Q: The target is an orphan protein from Photobacterium.

Target sequence: MNIIEFKLGNITYHFTVSKQQEALLSLTNEDRIDLTTWPEFNEALEASILKAIPEALTPPSAQEIKYAQTIAHELNLLLPEDYTKQVIVCRKFIQQHLLAHQRLLTMFNNVKGKLLK

Starting minibinder: NEEEEEQEEQLETLMEFMAIAEMFVELFDDADDEGNRDLFKELKEMVDRLIEKLEKRRERGKFSELEKRQYNMLLEMRDKLEEILQ

All structures and binding effects discussed here are computed, not measured. What does F17->M/M73->N, in the binder's first and third helices, do?

A: Predicted affinity is lower. Neither the starting design nor this variant is placed reliably on the target, so contacts cannot explain the difference. The starting design remains the template, meaning the best design so far, on which replacements are made.

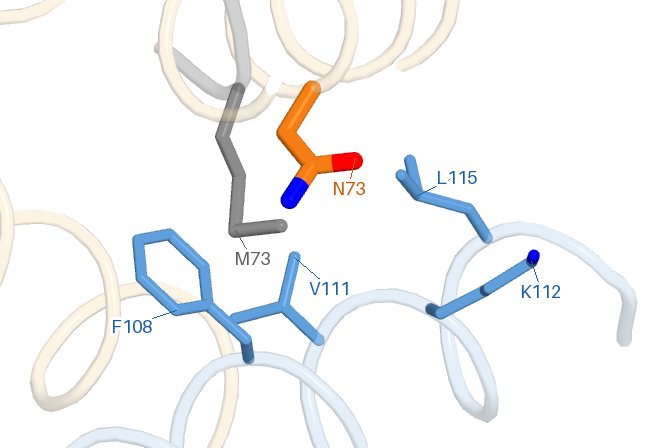
Binder M73->N is shown with target F108, V111, K112 and L115; in close-ups the old side chain is gray, the new one orange and target residues blue. Throughout, dashed lines are the polar contacts of just the one model drawn; the text follows the consensus of the predictions, so the two can differ.

Q: What about Q10->S/E76->A, in the same two helices?

A: Predicted affinity is much higher, and this variant becomes the template. A well-defined pose emerges, with binder S10 hydrogen-bonding to target N76 and binder A76 resting against target L115. A short hydroxyl suits an amide partner, and alanine is plausibly a better neighbor for leucine than charged glutamate, but either replacement could account for the gain.

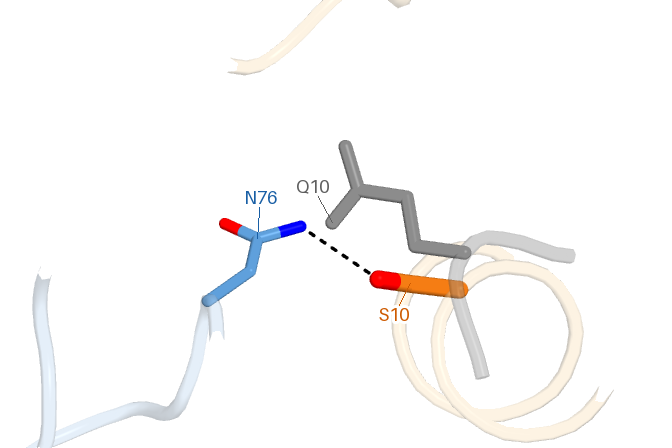
Binder Q10->S is shown with target N76.

Q: How does Q7->Y/F28->E/R69->V compare?

A: It is computed to be strongly unfavorable. In the first helix, binder position 7 shifts from target L78 to L77, while E28 still lies against target K114. In the third, V69 retains contact with target F108. Elsewhere, binder L66 loses target L104 and binder K80 stops packing against target L115, so weaker nonpolar packing may contribute.

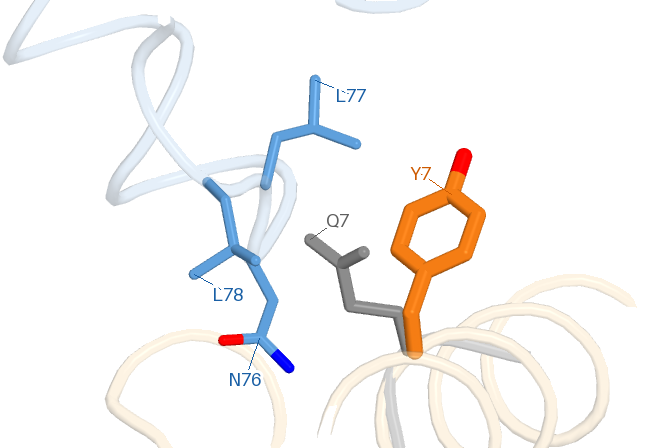
Binder Q7->Y appears beside target N76, L77 and L78.

Q: And F17->D/V25->T, both in the first helix?

A: The pair is predicted to impair binding severely. In the template, F17 meets target F108, and V25 sits against target N110, V111 and K114. The variant has no dependable pose. Putting a carboxylate and a hydroxyl into this largely nonpolar face probably makes it costly to bury.

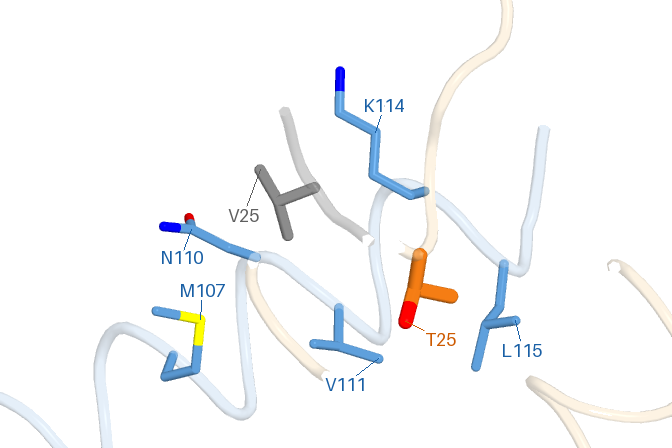
Binder V25->T, overlaid on the template's pose, is shown with target M107, N110, V111, K114 and L115.

Q: What happens with M18->F/K80->E?

A: Predicted affinity is lower. Binder F18 touches the same target residues as methionine: R103, L104 and M107. In the third helix, E80 stays against target L115 but lacks lysine's hydrogen bond to the backbone of target K117, which a carboxylate cannot donate. That loss may matter, despite a new salt bridge from binder E22 to target R103 and new contact between binder Q70 and target F108.

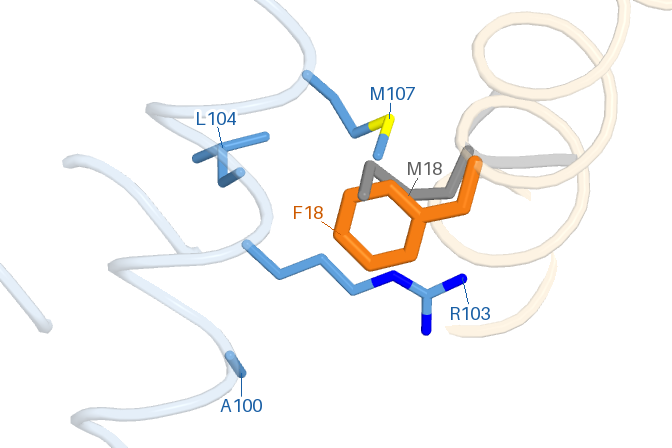
Binder M18->F is drawn with target A100, R103, L104 and M107.

Q: How does F17->Y/F28->M/L66->W fare?

A: This combination is computed to be unfavorable. Binder Y17 and M28 keep their respective partners, target F108 and K114. In the third helix, W66 retains target L104 and F108 but trades target L75 and N76 for packing and a backbone hydrogen bond with target E74. Other contacts come and go, including the loss of binder E65 against target H73, leaving no clear single cause.

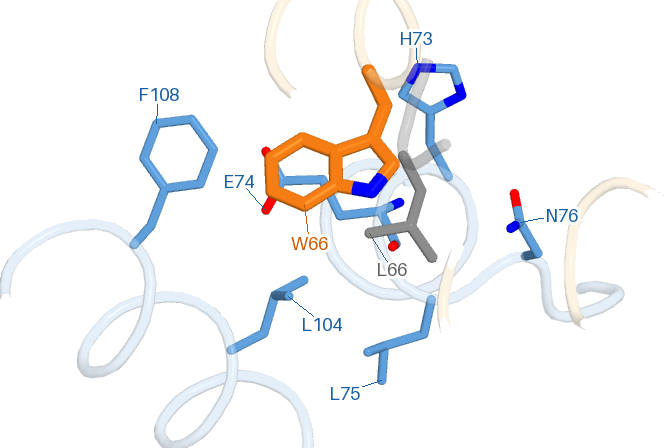
Binder L66->W is shown among target H73, E74, L75, N76, L104 and F108.

Q: What is the result for A21->L/D29->M?

A: Predicted affinity is far lower. The template's small A21, in the first helix, fits against target M107, and its loop residue D29 forms a salt bridge with target K114. The variant's placement is uncertain. Leucine may crowd a tight spot, and methionine cannot supply the charge pair.

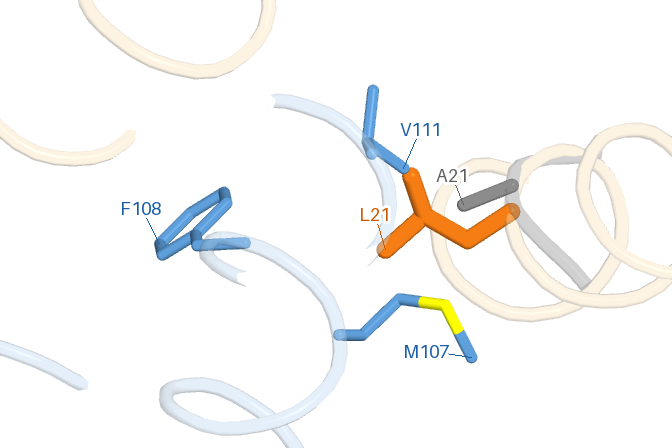
Binder A21->L, overlaid on the template's pose, appears with target M107, F108 and V111.

Q: And F17->L/A76->S?

A: These replacements are predicted to impair binding. Binder L17 contacts target M107 instead of F108, and neighboring binder M18 loses target L104. Binder S76 still touches target L115, though with a more polar side chain. Losing the contact between aromatic rings is a plausible cause, but serine may share responsibility.

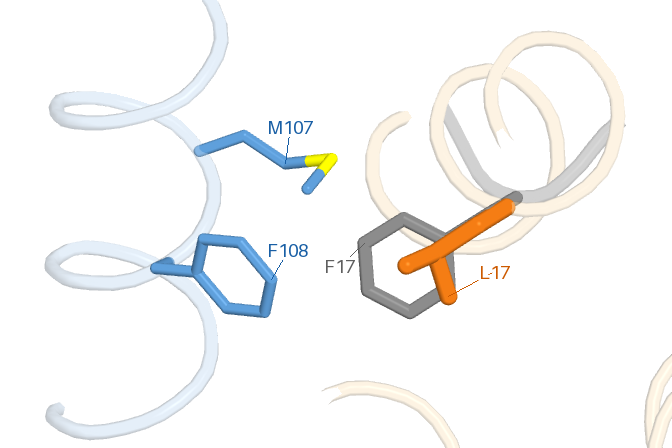
Binder F17->L is shown with target M107 and F108.

Q: What does M18->V/F28->Y do?

A: It lowers predicted affinity. Binder M18 spans target R103, L104 and M107, whereas the shorter valine only grazes target R103 and M107, suggesting that reach matters here. Binder Y28 stays against target K114. Binder E22 gains a salt bridge to target R103, while binder Q7 loses target L78.

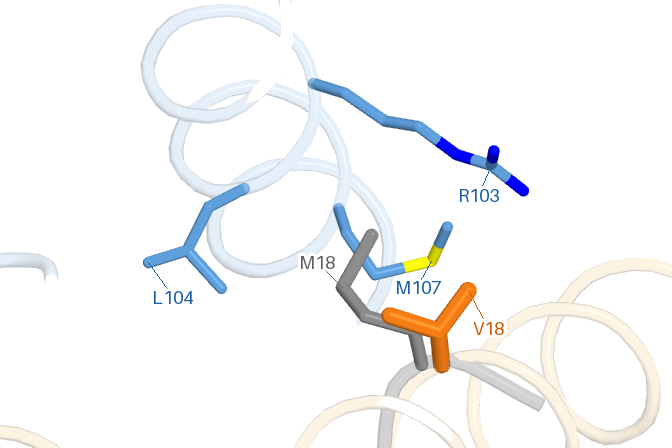
Binder M18->V appears with target R103, L104 and M107.

Q: What about F28->M with the loop replacement S64->D?

A: The variant is computed to be unfavorable. The local contacts do not explain this: binder M28 keeps target K114, and binder D64 keeps target N76 while adding a hydrogen bond to it. The cost may lie farther away, where packing disappears between binder Q7 and target L78 and between binder K80 and target L115.

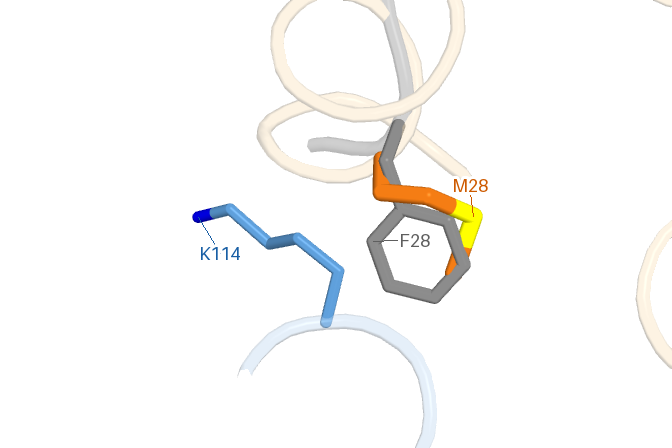
Binder F28->M is drawn beside target K114.

Q: How does L14->R/S64->R turn out?

A: It is predicted to improve binding, and both replacements join the template. In the first helix, L14 only brushes target L75 and L104; R14 packs against both and hydrogen-bonds to the backbone of target L75. Arginine's long carbon stem and polar tip seem to suit this site. Binder R64 lies against target N76, as serine does.

Binder E67 also gains a hydrogen bond to target N76, and binder Q70 reaches target F108. In exchange, binder E65 loses target H73, binder L66 loses target L104, and binder K80 loses its bond to target K117. Neither arginine can be credited alone.

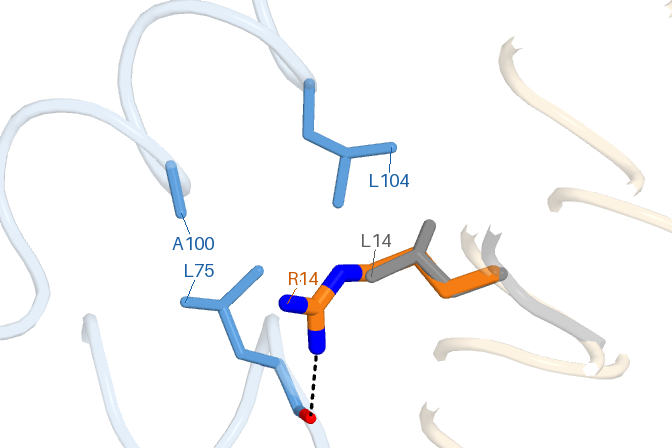
Binder L14->R is shown with target L75, A100 and L104.

Q: On this template, what does F17->L/E67->I do?

A: Predicted affinity is much lower. Binder L17 again exchanges target F108 for M107. In the third helix, I67 cannot make glutamate's hydrogen bond to target N76 and finds no lasting partner. Both losses probably count, despite new packing of binder S10 against target N76 and binder L66 against target E74.

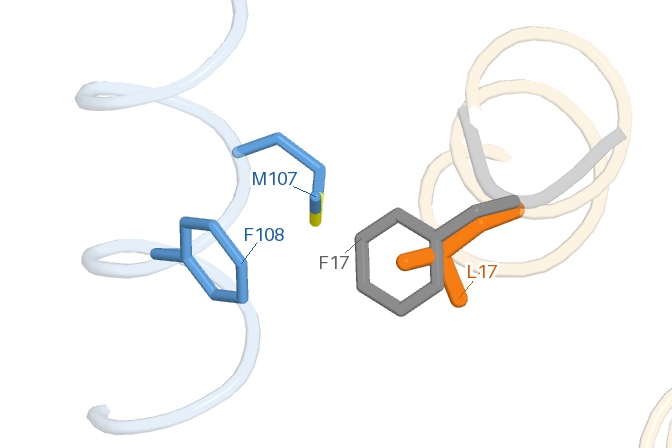
Binder F17->L appears beside target M107 and F108.

Q: And R64->E/L66->Y?

A: That pair is computed to be highly unfavorable. Binder E64 leaves target N76 and only skims target H73. Binder Y66 keeps target N76 but swaps target L75 for E74. Binder E67 also loses its hydrogen bond to target N76, although binder S10 gains packing there. The fit around this target loop appears easy to disturb.

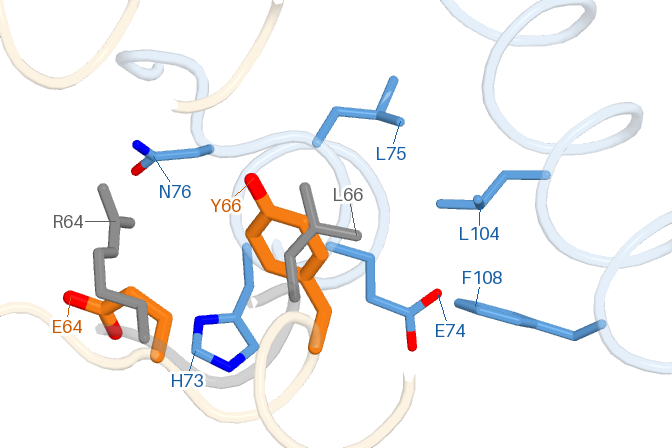
Binder R64->E/L66->Y is shown with target H73, E74, L75, N76, L104 and F108.

Q: What comes of A21->Y/F28->W/M77->K?

A: It is predicted to impair binding greatly. In the template, A21 contacts target M107, F28 contacts target K114, and M77, in the third helix, contacts target V111. The variant has no reliable binding arrangement. Bulkier rings may hold the helices apart, and lysine would bring charge beside a nonpolar valine.

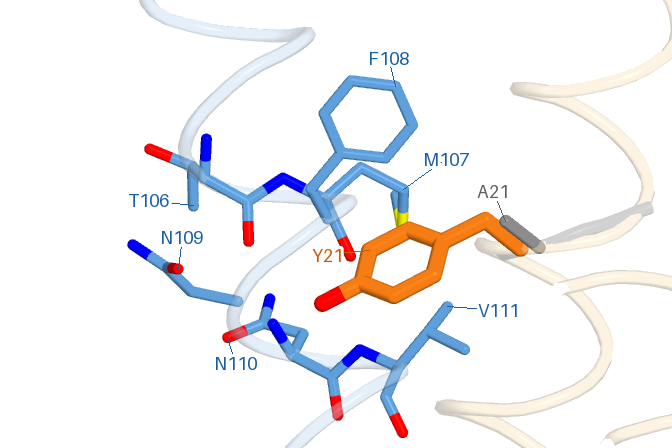
Binder A21->Y, overlaid on the template's pose, is drawn with target T106 through V111.

Q: How about R14->L/E22->W/L66->Q?

A: Predicted affinity is far lower. Leucine gives up the reach and polar tip that binder R14 presents to target L75 and L104. Glutamine puts a polar group where binder L66 meets target L75 and N76, and tryptophan adds bulk where binder E22 only grazes target M107. Any of these could hurt, but the variant's pose is too uncertain to tell.

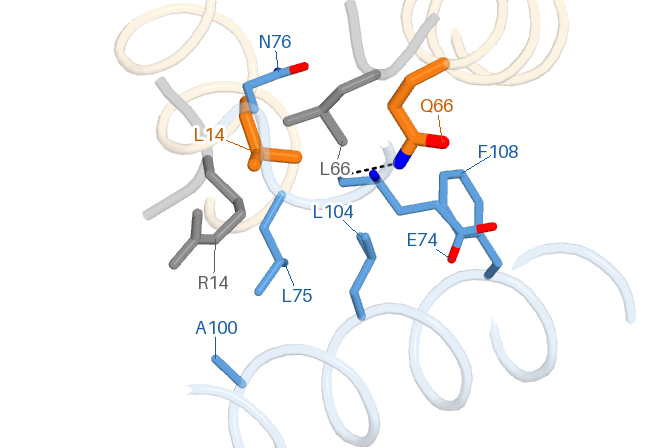
Binder R14->L/L66->Q appears with target E74, L75, N76, A100, L104 and F108.

Q: What is the effect of R14->K/K80->Y?

A: The computed effect is strongly unfavorable. Binder K14 preserves the backbone hydrogen bond to target L75 but loses the packing against target L75 and L104, hinting that charge and a hydrogen bond are insufficient. Binder Y80 scarcely reaches target L115, which binder A76 also loses. Binder Q7 leaves target L78, and binder S10 no longer bonds to target N76.

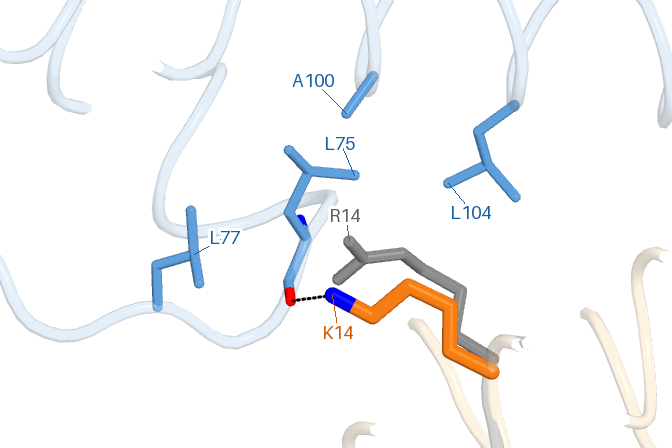
Binder R14->K is shown with target L75, L77, A100 and L104.

Q: And Q7->Y/E67->N?

A: This variant has lower predicted affinity. Binder Y7 again contacts target L77 in place of L78. Binder N67, shorter than glutamate, makes only faint contact with target N76, and the missing hydrogen bond may be part of the cost. Binder E65 regains target H73, but binder Q70 loses target F108.

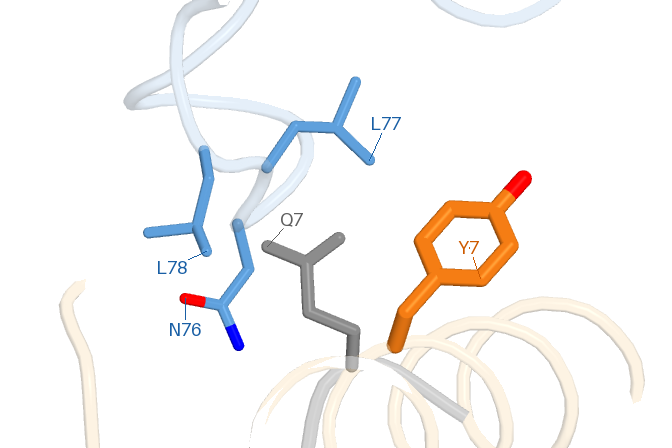
Binder Q7->Y is drawn with target N76, L77 and L78.

Q: What does E9->I/R60->A/Q70->I, one replacement in each helix, do?

A: It is computed to be favorable and becomes the template. Binder I70 lies against target F108 as glutamine does, and its nonpolar surface may suit the ring better. Binder positions 9 and 60 have no persistent target contact before or after, though they could act through the binder's fold.

Binder E65 returns to target H73, and binder R69 forms a salt bridge with target E74 while approaching the similarly charged target K112. Binder Q7 loses target L78, binder L66 loses target L75, and binder R14 loses its backbone hydrogen bond while retaining its packing.

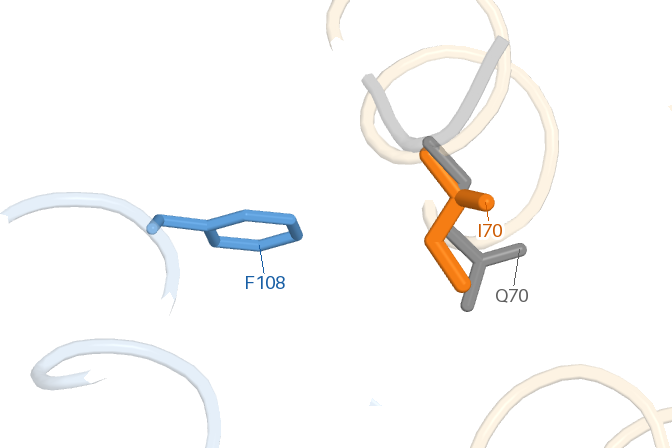
Binder Q70->I is shown beside target F108.

Q: Which design is best overall?

A: The one carrying E9->I/Q10->S/L14->R/R60->A/S64->R/Q70->I/E76->A. Its predicted affinity is much higher than the starting design's, and its interface is modelled with confidence.

Final sequence: NEEEEEQEISLETRMEFMAIAEMFVELFDDADDEGNRDLFKELKEMVDRLIEKLEKRREAGKFRELEKRIYNMLLAMRDKLEEILQ

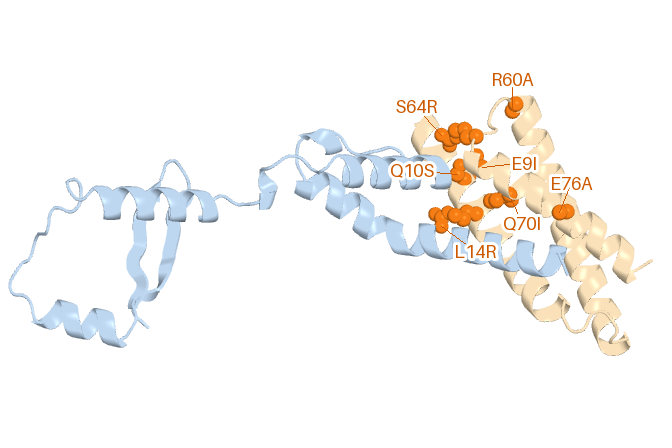
The whole final complex is shown with the target pale blue, the binder pale orange and side chains that differ from the start as orange spheres.

Q: What does this target want from a binder?

A: The predictions favor a largely nonpolar face against the target helix from R103 to L115. On the binder's first helix, that means aromatic F17 against target L104 and F108, long, flexible M18 and small A21 against target M107, and hydrophobic F24, V25 and F28 along target V111, K114 and L115. The third helix adds I70, M73 and M77 around target F108 and V111, with K80 against target L115.

Around that face, they favor long binder R14 across target L75 and L104, and hydrogen-bonding binder S10 and E67 at target N76, supported by binder R64 and L66. Salt bridges join binder D29 to target K114 and binder R69 to target E74.

They disfavor binder variants that replace F17, shorten M18, enlarge A21, add polarity at V25 or M77, or remove the polar partnerships of D29 and E67. Because every variant combines replacements, each preference for a single position remains an inference.